The target is a YdhG-like domain-containing protein from Bacteroidota. Its binding site combines helical surfaces with short stretches of loop, and the binder is a nanobody (VHH).

Target sequence: MAKKTLVNAETEKDVHAFVETVQNEKRKADAKILLEVFKEVTGKEAKMWGKNMIGYGKYSYQRKNGDEFEWFRTGFSPAKAHMSLYMTYDVNTETELLNNLGKHKTGKGCLYVKSLSDVDMNILKQLIEKSYQLKR

Starting nanobody: QVQLVESGGGLVQPGGSLRLSCAASGFTLSNNVMIWVRQAPGKGPEWIAYIYGSVKQYRDDSTKGRFTISRDNAKNTLYLQMTSLKPEDTALYYCARFGNVSRGSGYRGPGTQVTVSS

Co-folded model of the target and the binder:
């Protein structure tokens, strides 16, 4: 089966140029820290996915109709209201890590923080590592 | 026991320079995101710069041009080099570690006063 291109596929856009467009100075500074943190934990270079997602690593999956797609293993996006962290699995299963992480909110496969100053970086790194190492 | 102790503040004339130090004990600075924050009388706290590994971030370009954050891993000490000081830089300056304050991983020092006046 040939791979299909998603609307939010990997692009050749410059990650550092994108981060410089972030208007909130604290969010921009946090994003630059996360570029280093994700690189350290994953050993991968950042790539732009879609309009505003920064992804690390890649995997292929097949939908029921047989079409194959690619997606990033883990990543983040500096959004207007928060920093979105894409854990790509149900992070709510990590009850002990989340209890110690600091201020956050969760969604399906997502972790949201308003500021990195509110979170324990060692706990965050563990969550990122688990996200990256997940078998697919 | 975690401690952060700032020093190097004082009274300085406009245009002068100061180097602030933040001595850390009870944890390794290089394993953490460290930040300098200032708070002027009657104002909220204002982040200035933070450092993680080799990554340094400053609130804006004018701060980067006058202020430099650095770390000495052997001394477990964080620095803020300030130059071309202006009266509006007058504030209490403190260092802090990113983290969850209620679980004890976030922490700040008591601060050191910087006063820029003729």
């Amino acid at each position: 089966m040939a791979k299909k291109t998603l609307v939010n596929a990997e692009t050749e856009k410059d990650v550092h140029a994108f981060v410089e467009t972030v208007q909130n100075e604290k969010r921009k500074a946090d994003a630059k820290i996360l570029l280093e943190v994700f690189k350290e934990v994953t050993g991968k270079e950042a790539k732009m996915w879609g309009k505003n997602m920064i992804g690390y690593g890649k995997y292929s999956y097949q939908r029921k109709n047989g079409d194959e797609f690619e997606w990033f293993r883990t990543g983040f996006s500096p959004a207007k209201a928060h920093m979105s962290l894409y854990m790509t699995y149900d992070v709510n299963t990590e009850t002990e890590l989340l209890n110690n992480l600091g201020k956050h909110k969760t969604g399906k496969g997502c972790l949201y923080v308003k500021s990195l100053s509110d979170v324990d970086m060692n706990i965050l790194k563990q969550l990122i590592e688990k996200s990256y190492q997940l078998k697919r | 026991q975690v401690q952060l102790v700032e020093s190097g503040g004082g009274l300085v004339q406009p245009g002068g320079s100061l180097r602030l130090s933040c001595a850390a004990s009870g944890f390794t600075l290089s394993n953490n995101v460290m930040i300098w924050v200032r708070q002027a009388p009657g104002k909220g706290p204002e982040w200035i710069a933070y450092i993680y590994g080799s990554v340094k971030q400053y609130r804006d370009d004018s701060t980067k041009g006058r202020f430099t954050i650095s770390r000495d891993n052997a001394k477990n000490t964080l620095y803020l080099q300030m130059t071309s000081l202006k009266p509006e830089d007058t504030a209490l300056y403190y260092c802090a570690r990113f983290g969850n304050v209620s679980r004890g991983s976030g922490y700040r020092g008591p601060g050191t006063q910087v006063t820029v006046s003729s």

Numbering is sequential along each chain and follows no antibody scheme. The site takes in the target's helical residues A29, K32, I33, E36, V37, E40, N99, N100, L116, S117, D118, M121, N122 and K125, and its loop residues G102, K103, V119 and D120. All structures and binding changes here are computed, not measured. Each trial mutates the working design, the best variant so far.

Problem 1. In the binder's CDR3, F98 rests against target L116 and S117. What does F98E do?

Solution. The mutation is expected to hurt badly, and the variant has no reliable bound model. Glutamate probably fails because it puts a charge where a nonpolar ring covered the target's leucine.

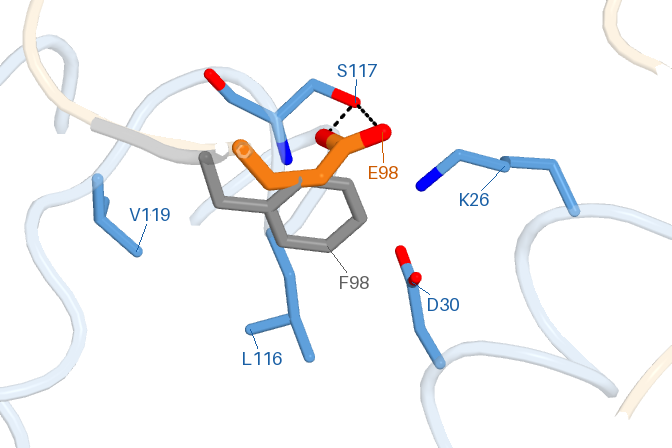
F98E is shown with the old side chain in gray, the new one in orange, and target residues including L116 and S117 in blue. In every panel, a dashed line is a polar contact in that particular model; a bond that most other predictions lack is treated as absent in the text.

Problem 2. Y52 in CDR2 lies against target I33, E36, V37 and K125, and hydrogen bonds to E40 and K125. How does Y52F fare?

Solution. Removing the hydroxyl is expected to hurt greatly. The nanobody can no longer be placed with confidence. Since the ring remains, the hydrogen bonds to the two charged target residues are the likely loss.

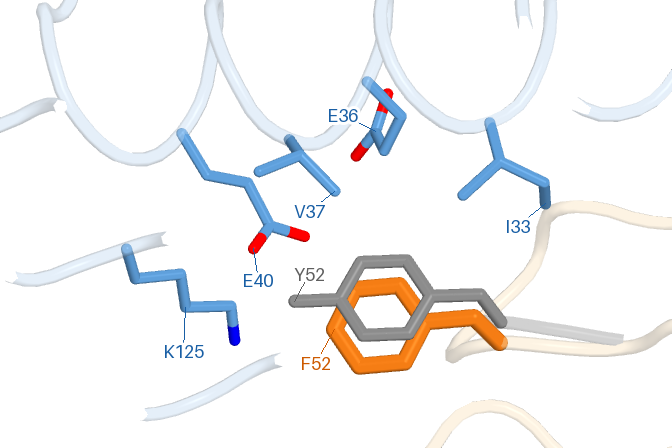
Y52F is laid onto the earlier design's pose, beside target I33, E36, V37, E40 and K125.

Problem 3. S105 in CDR3 touches target D120 and hydrogen bonds to it. What follows from S105K, which offers that aspartate a positive charge?

Solution. Lysine is expected to hurt. It only grazes D120, without the hydrogen bond. Elsewhere, binder V33 gains contact with target I33 as binder V55 loses it, binder Q57 gains a hydrogen bond to target K32, and binder Y50 loses one to target D30. Lysine may be too long to engage so close a partner.

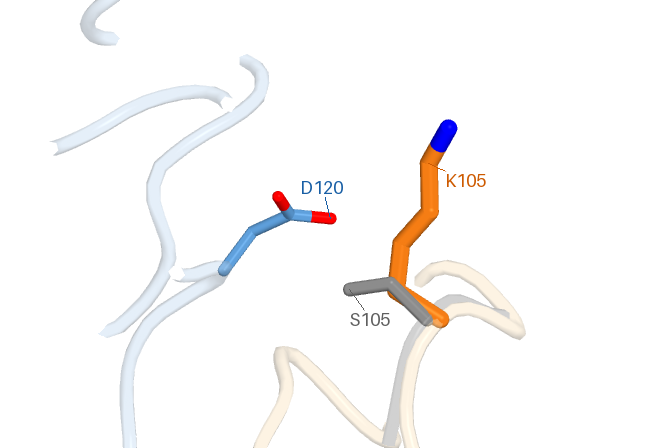
S105K is shown beside target D120.

Problem 4. Y50 in CDR2 contacts target K26, A29 and I33, and hydrogen bonds to D30 and to the backbone of A29 and D30. What is the effect of Y50L?

Solution. This mutation is expected to hurt severely, and it leaves the bound arrangement uncertain. Leucine is shorter and has no hydroxyl, so it presumably replaces neither the ring's broad packing nor the hydrogen bonds.

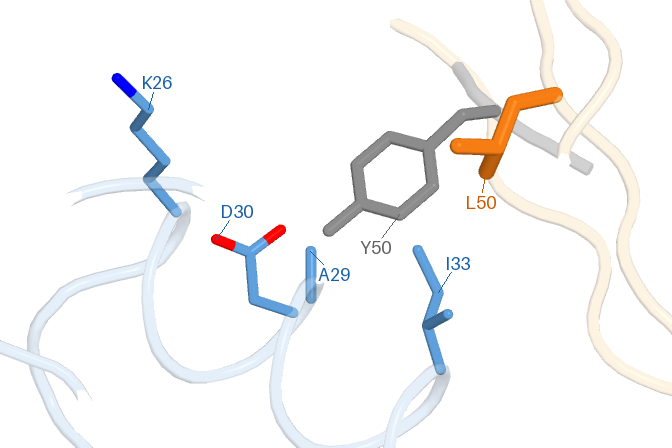
Y50L is shown with target K26, A29, D30 and I33.

Problem 5. Binder Y52 meets acidic E36 and E40 on the target, along with I33, V37 and K125. What happens with Y52R?

Solution. Arginine is expected to hurt a great deal, and no dependable complex emerges. Although it could pair with a glutamate, its charge probably sits poorly beside K125 and the nonpolar I33 and V37.

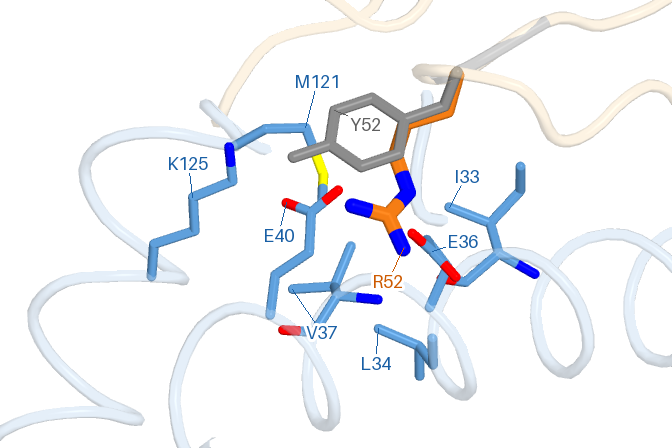
Y52R is laid onto the earlier design's pose, among target residues including I33, E36, V37, E40 and K125.

Problem 6. F98L changes the CDR3 ring that lies on target L116 and S117 to a branched, nonpolar side chain. How does it compare?

Solution. Leucine is expected to hurt, though less than glutamate. The model is again unsure where the nanobody sits. Nonpolar character seems to supply only part of what is needed, with the ring's size and flatness also counting.

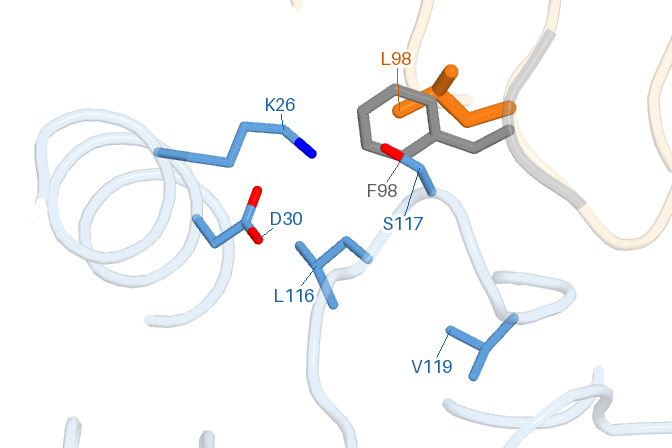
F98L is shown near target L116, S117 and V119.

Problem 7. The backbone of G99 in CDR3 hydrogen bonds to the backbone of target S117 and V119. What does G99R do?

Solution. It is expected to hurt heavily, with no trustworthy placement of the binder. Where two backbones approach this closely, there is probably little room for a long side chain.

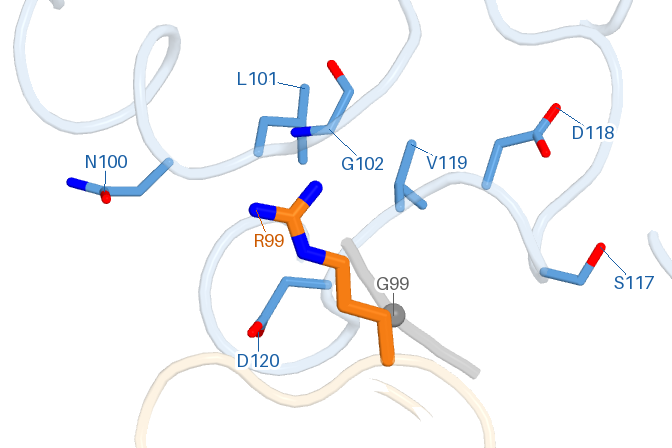
G99R is shown among target residues including S117, D118, V119 and D120.

Problem 8. G99N puts a smaller, neutral side chain at the same backbone pairing with target S117 and V119. What is the result?

Solution. Asparagine too is expected to hurt greatly, and the binding geometry is unresolved. The two mutations together suggest that the loop depends on glycine's small size or its unusual freedom of backbone angles.

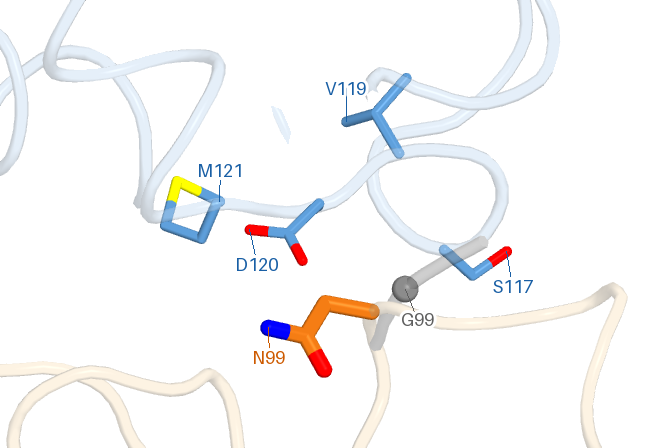
G99N is shown with target S117, V119, D120 and M121.

Problem 9. Q57 in CDR2 sits against target A29 and K32. How does Q57I fare?

Solution. Isoleucine is expected to help, and this variant becomes the working design. I57 keeps both contacts and adds target I33, so a branched hydrocarbon likely suits this nonpolar part of the helix. Elsewhere, the backbone of binder N31 gains a hydrogen bond to target K125, and binder V55 reaches target K32. Binder V33 loses target M121, and framework W47 loses target E25 and A29.

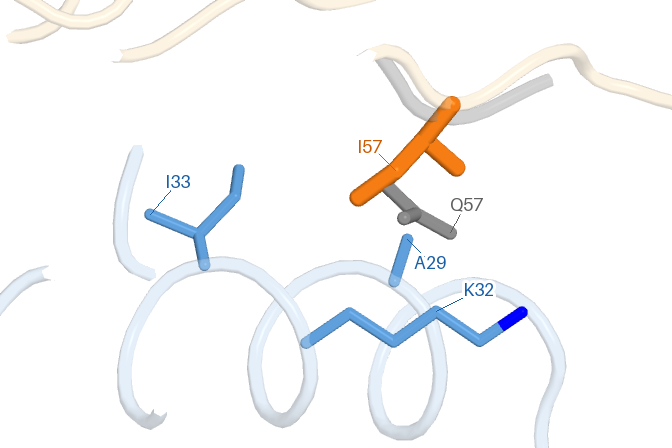
Q57I is shown with target A29, K32 and I33.

Problem 10. Binder N32, in CDR1, only brushes target N122. What follows from N32S?

Solution. Serine is expected to make little difference, and it is not kept. It has no consistent target contact, and the recent links from binder N31 to target K125 and from binder V55 to target K32 disappear. The asparagine was apparently contributing little.

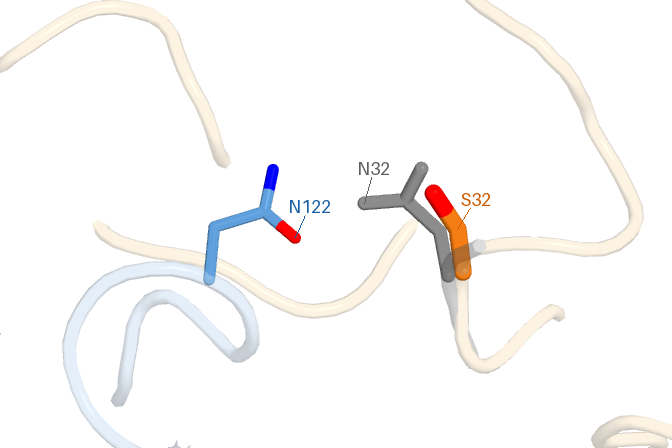
N32S is shown beside target N122.

Problem 11. V55 in CDR2 leans on target K32 and E36. What is the effect of V55Y?

Solution. The larger residue is expected to hurt. Tyrosine touches the same two residues, and binder W47 gains target K26 and A29, but binder Y52 loses target I33 and binder N31 loses its backbone bond to target K125. The ring may nudge its neighbours out of position.

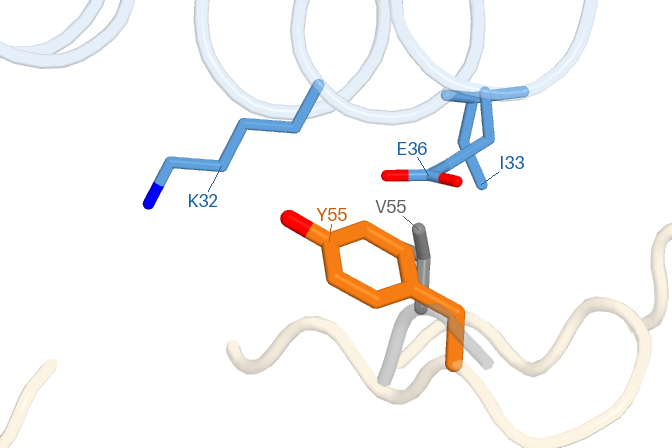
V55Y is shown with target K32, I33 and E36.

Problem 12. G53 in CDR2 makes glancing contact with target E36. What happens with G53Y?

Solution. Here tyrosine is expected to hurt severely. It merely skims target E40, while target K125 loses both its packing with binder Y52 and its bond to the backbone of binder N31. Glycine may allow a loop shape that holds Y52 in place.

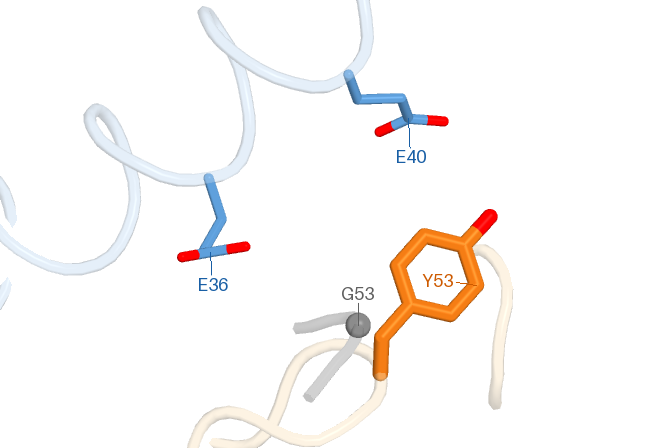
G53Y is shown with target E36 and E40.

Problem 13. Binder S105 contacts and hydrogen bonds to target D120. How does S105N compare?

Solution. The mutation is expected neither to help nor to hurt, so serine stays. Asparagine loses the packing but retains a hydrogen bond to D120. Set beside lysine, this suggests that a compact hydrogen bond donor is what matters here.

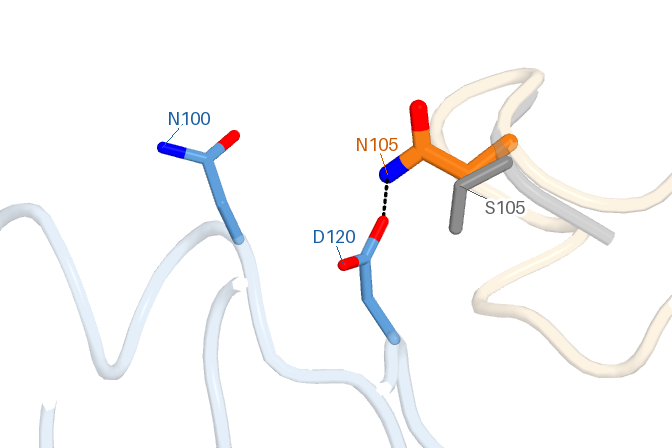
S105N is shown with target N100 and D120.

Problem 14. S54 in CDR2 lightly touches target E36. What does S54K do?

Solution. No appreciable change is expected, and the working design keeps serine. Lysine also makes only marginal contact with E36. Opposite charges seem to offer little when they do not settle into a pair.

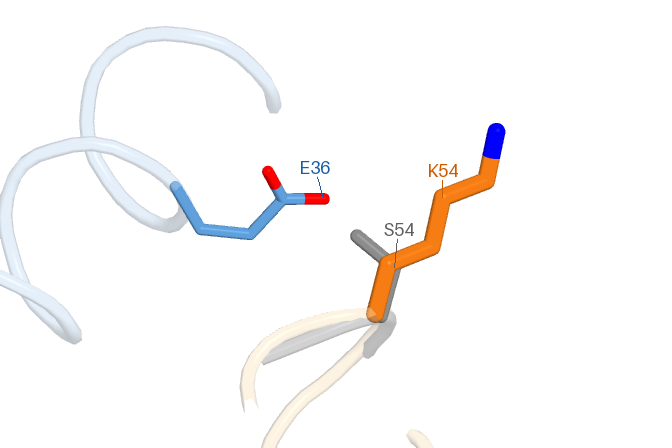
S54K is shown beside target E36.

Problem 15. Binder L29, in CDR1, has no lasting contact with the target. What follows from L29F?

Solution. Phenylalanine is expected to help, and it joins Q57I in the working design. F29 has no lasting target contact either. However, binder N31 trades its backbone bond to target K125 for side-chain bonds to N122 and K125. Binder Y52 shifts its packing from target K125 to E40, and binder I57 loses target K32. Direct contact cannot explain the gain, though the ring may reshape CDR1 from within.

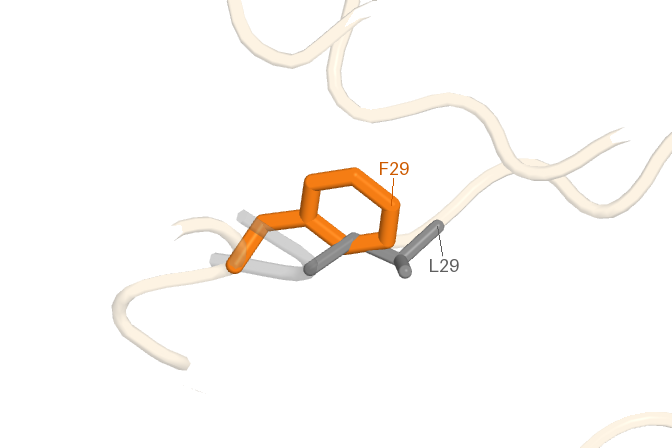
L29F is shown with no target residue close enough to draw.

Problem 16. F98Y adds a hydroxyl to the CDR3 ring that rests on target L116 and S117. What is the result?

Solution. The addition is expected to hurt. Tyrosine meets the same two residues, so the contacts do not explain the difference. One possibility is that the hydroxyl becomes partly buried without a partner.

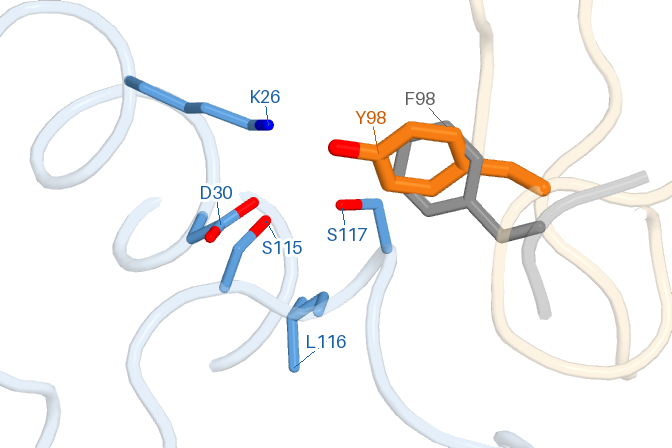
F98Y is shown with target K26, D30, S115, L116 and S117.

Problem 17. Binder N32 still has only faint contact with target N122. How does N32Y fare?

Solution. This mutation is expected to help and is carried into the working design. Y32 lies against target D120 and N122 and hydrogen bonds to D120. Tyrosine probably spans a gap that asparagine and serine are too short to cross.

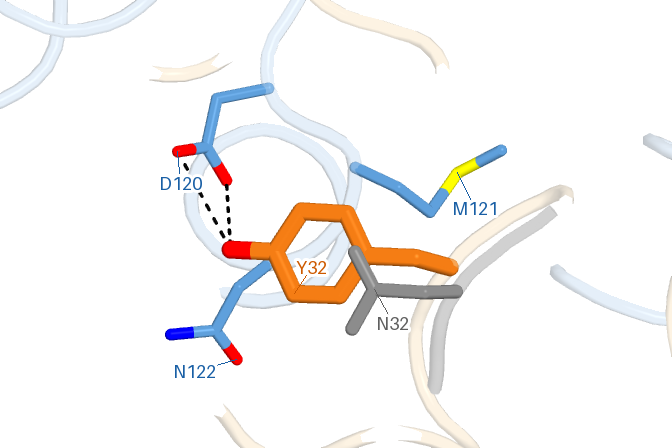
N32Y is shown with target D120, M121 and N122.

Problem 18. Binder Y52 now rests on target I33, E36, V37 and E40, with hydrogen bonds to E40 and K125. What is the effect of Y52M?

Solution. Methionine is expected to hurt badly, and it yields no convincing bound structure. Together with phenylalanine and arginine, it suggests that this position needs both the ring and the hydroxyl.

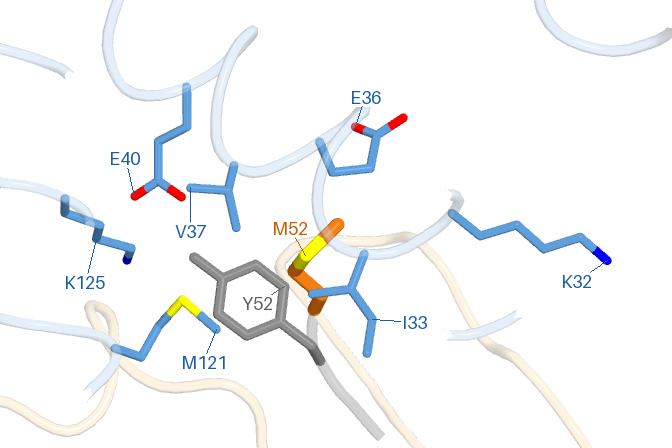
Y52M is shown among target residues including I33, E36, V37, E40 and K125.

The best design overall is L29F+N32Y+Q57I. It is predicted to bind far better than the start, and its interface is modelled with confidence.

Final nanobody: QVQLVESGGGLVQPGGSLRLSCAASGFTFSNYVMIWVRQAPGKGPEWIAYIYGSVKIYRDDSTKGRFTISRDNAKNTLYLQMTSLKPEDTALYYCARFGNVSRGSGYRGPGTQVTVSS

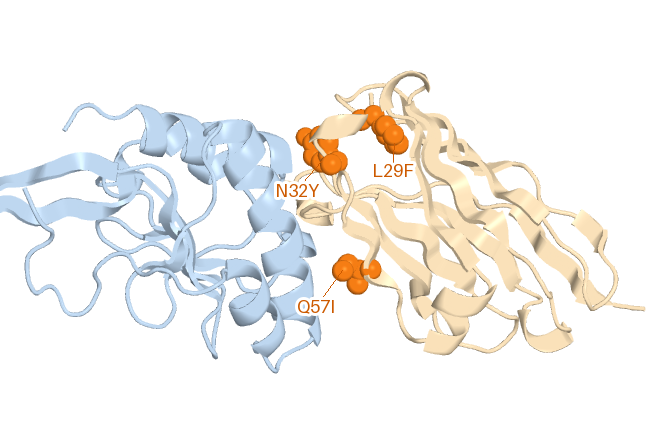
The whole final complex is shown with the target in pale blue, the binder in pale orange, and the side chains that differ from the start as orange spheres.

Against the target helix bearing I33 and E40, the predictions favor tyrosine at binder position 52, where the ring covers I33 and V37 and the hydroxyl bonds to E40 and K125. Around it in CDR2, they favor Y50 against target I33, glycine at 53, a compact valine at 55 and a nonpolar isoleucine at 57.

In CDR3, they favor phenylalanine at 98 against target L116 and S117, and glycine at 99 to pair with the target backbone. A small polar residue, serine or asparagine, suits position 105. In CDR1, they favor tyrosine at 32 to reach target D120 and N122, and phenylalanine at 29, which may help position binder N31 for its hydrogen bonds.

The predictions argue against replacing binder Y50, Y52 or F98, even with a close aromatic relative at 52 or 98, and against adding bulk at 53, 55 or 99. They also give no support to adding a positive charge merely because an acidic target residue is near, since that is expected to change little at 54 and to hurt at 52 and 105.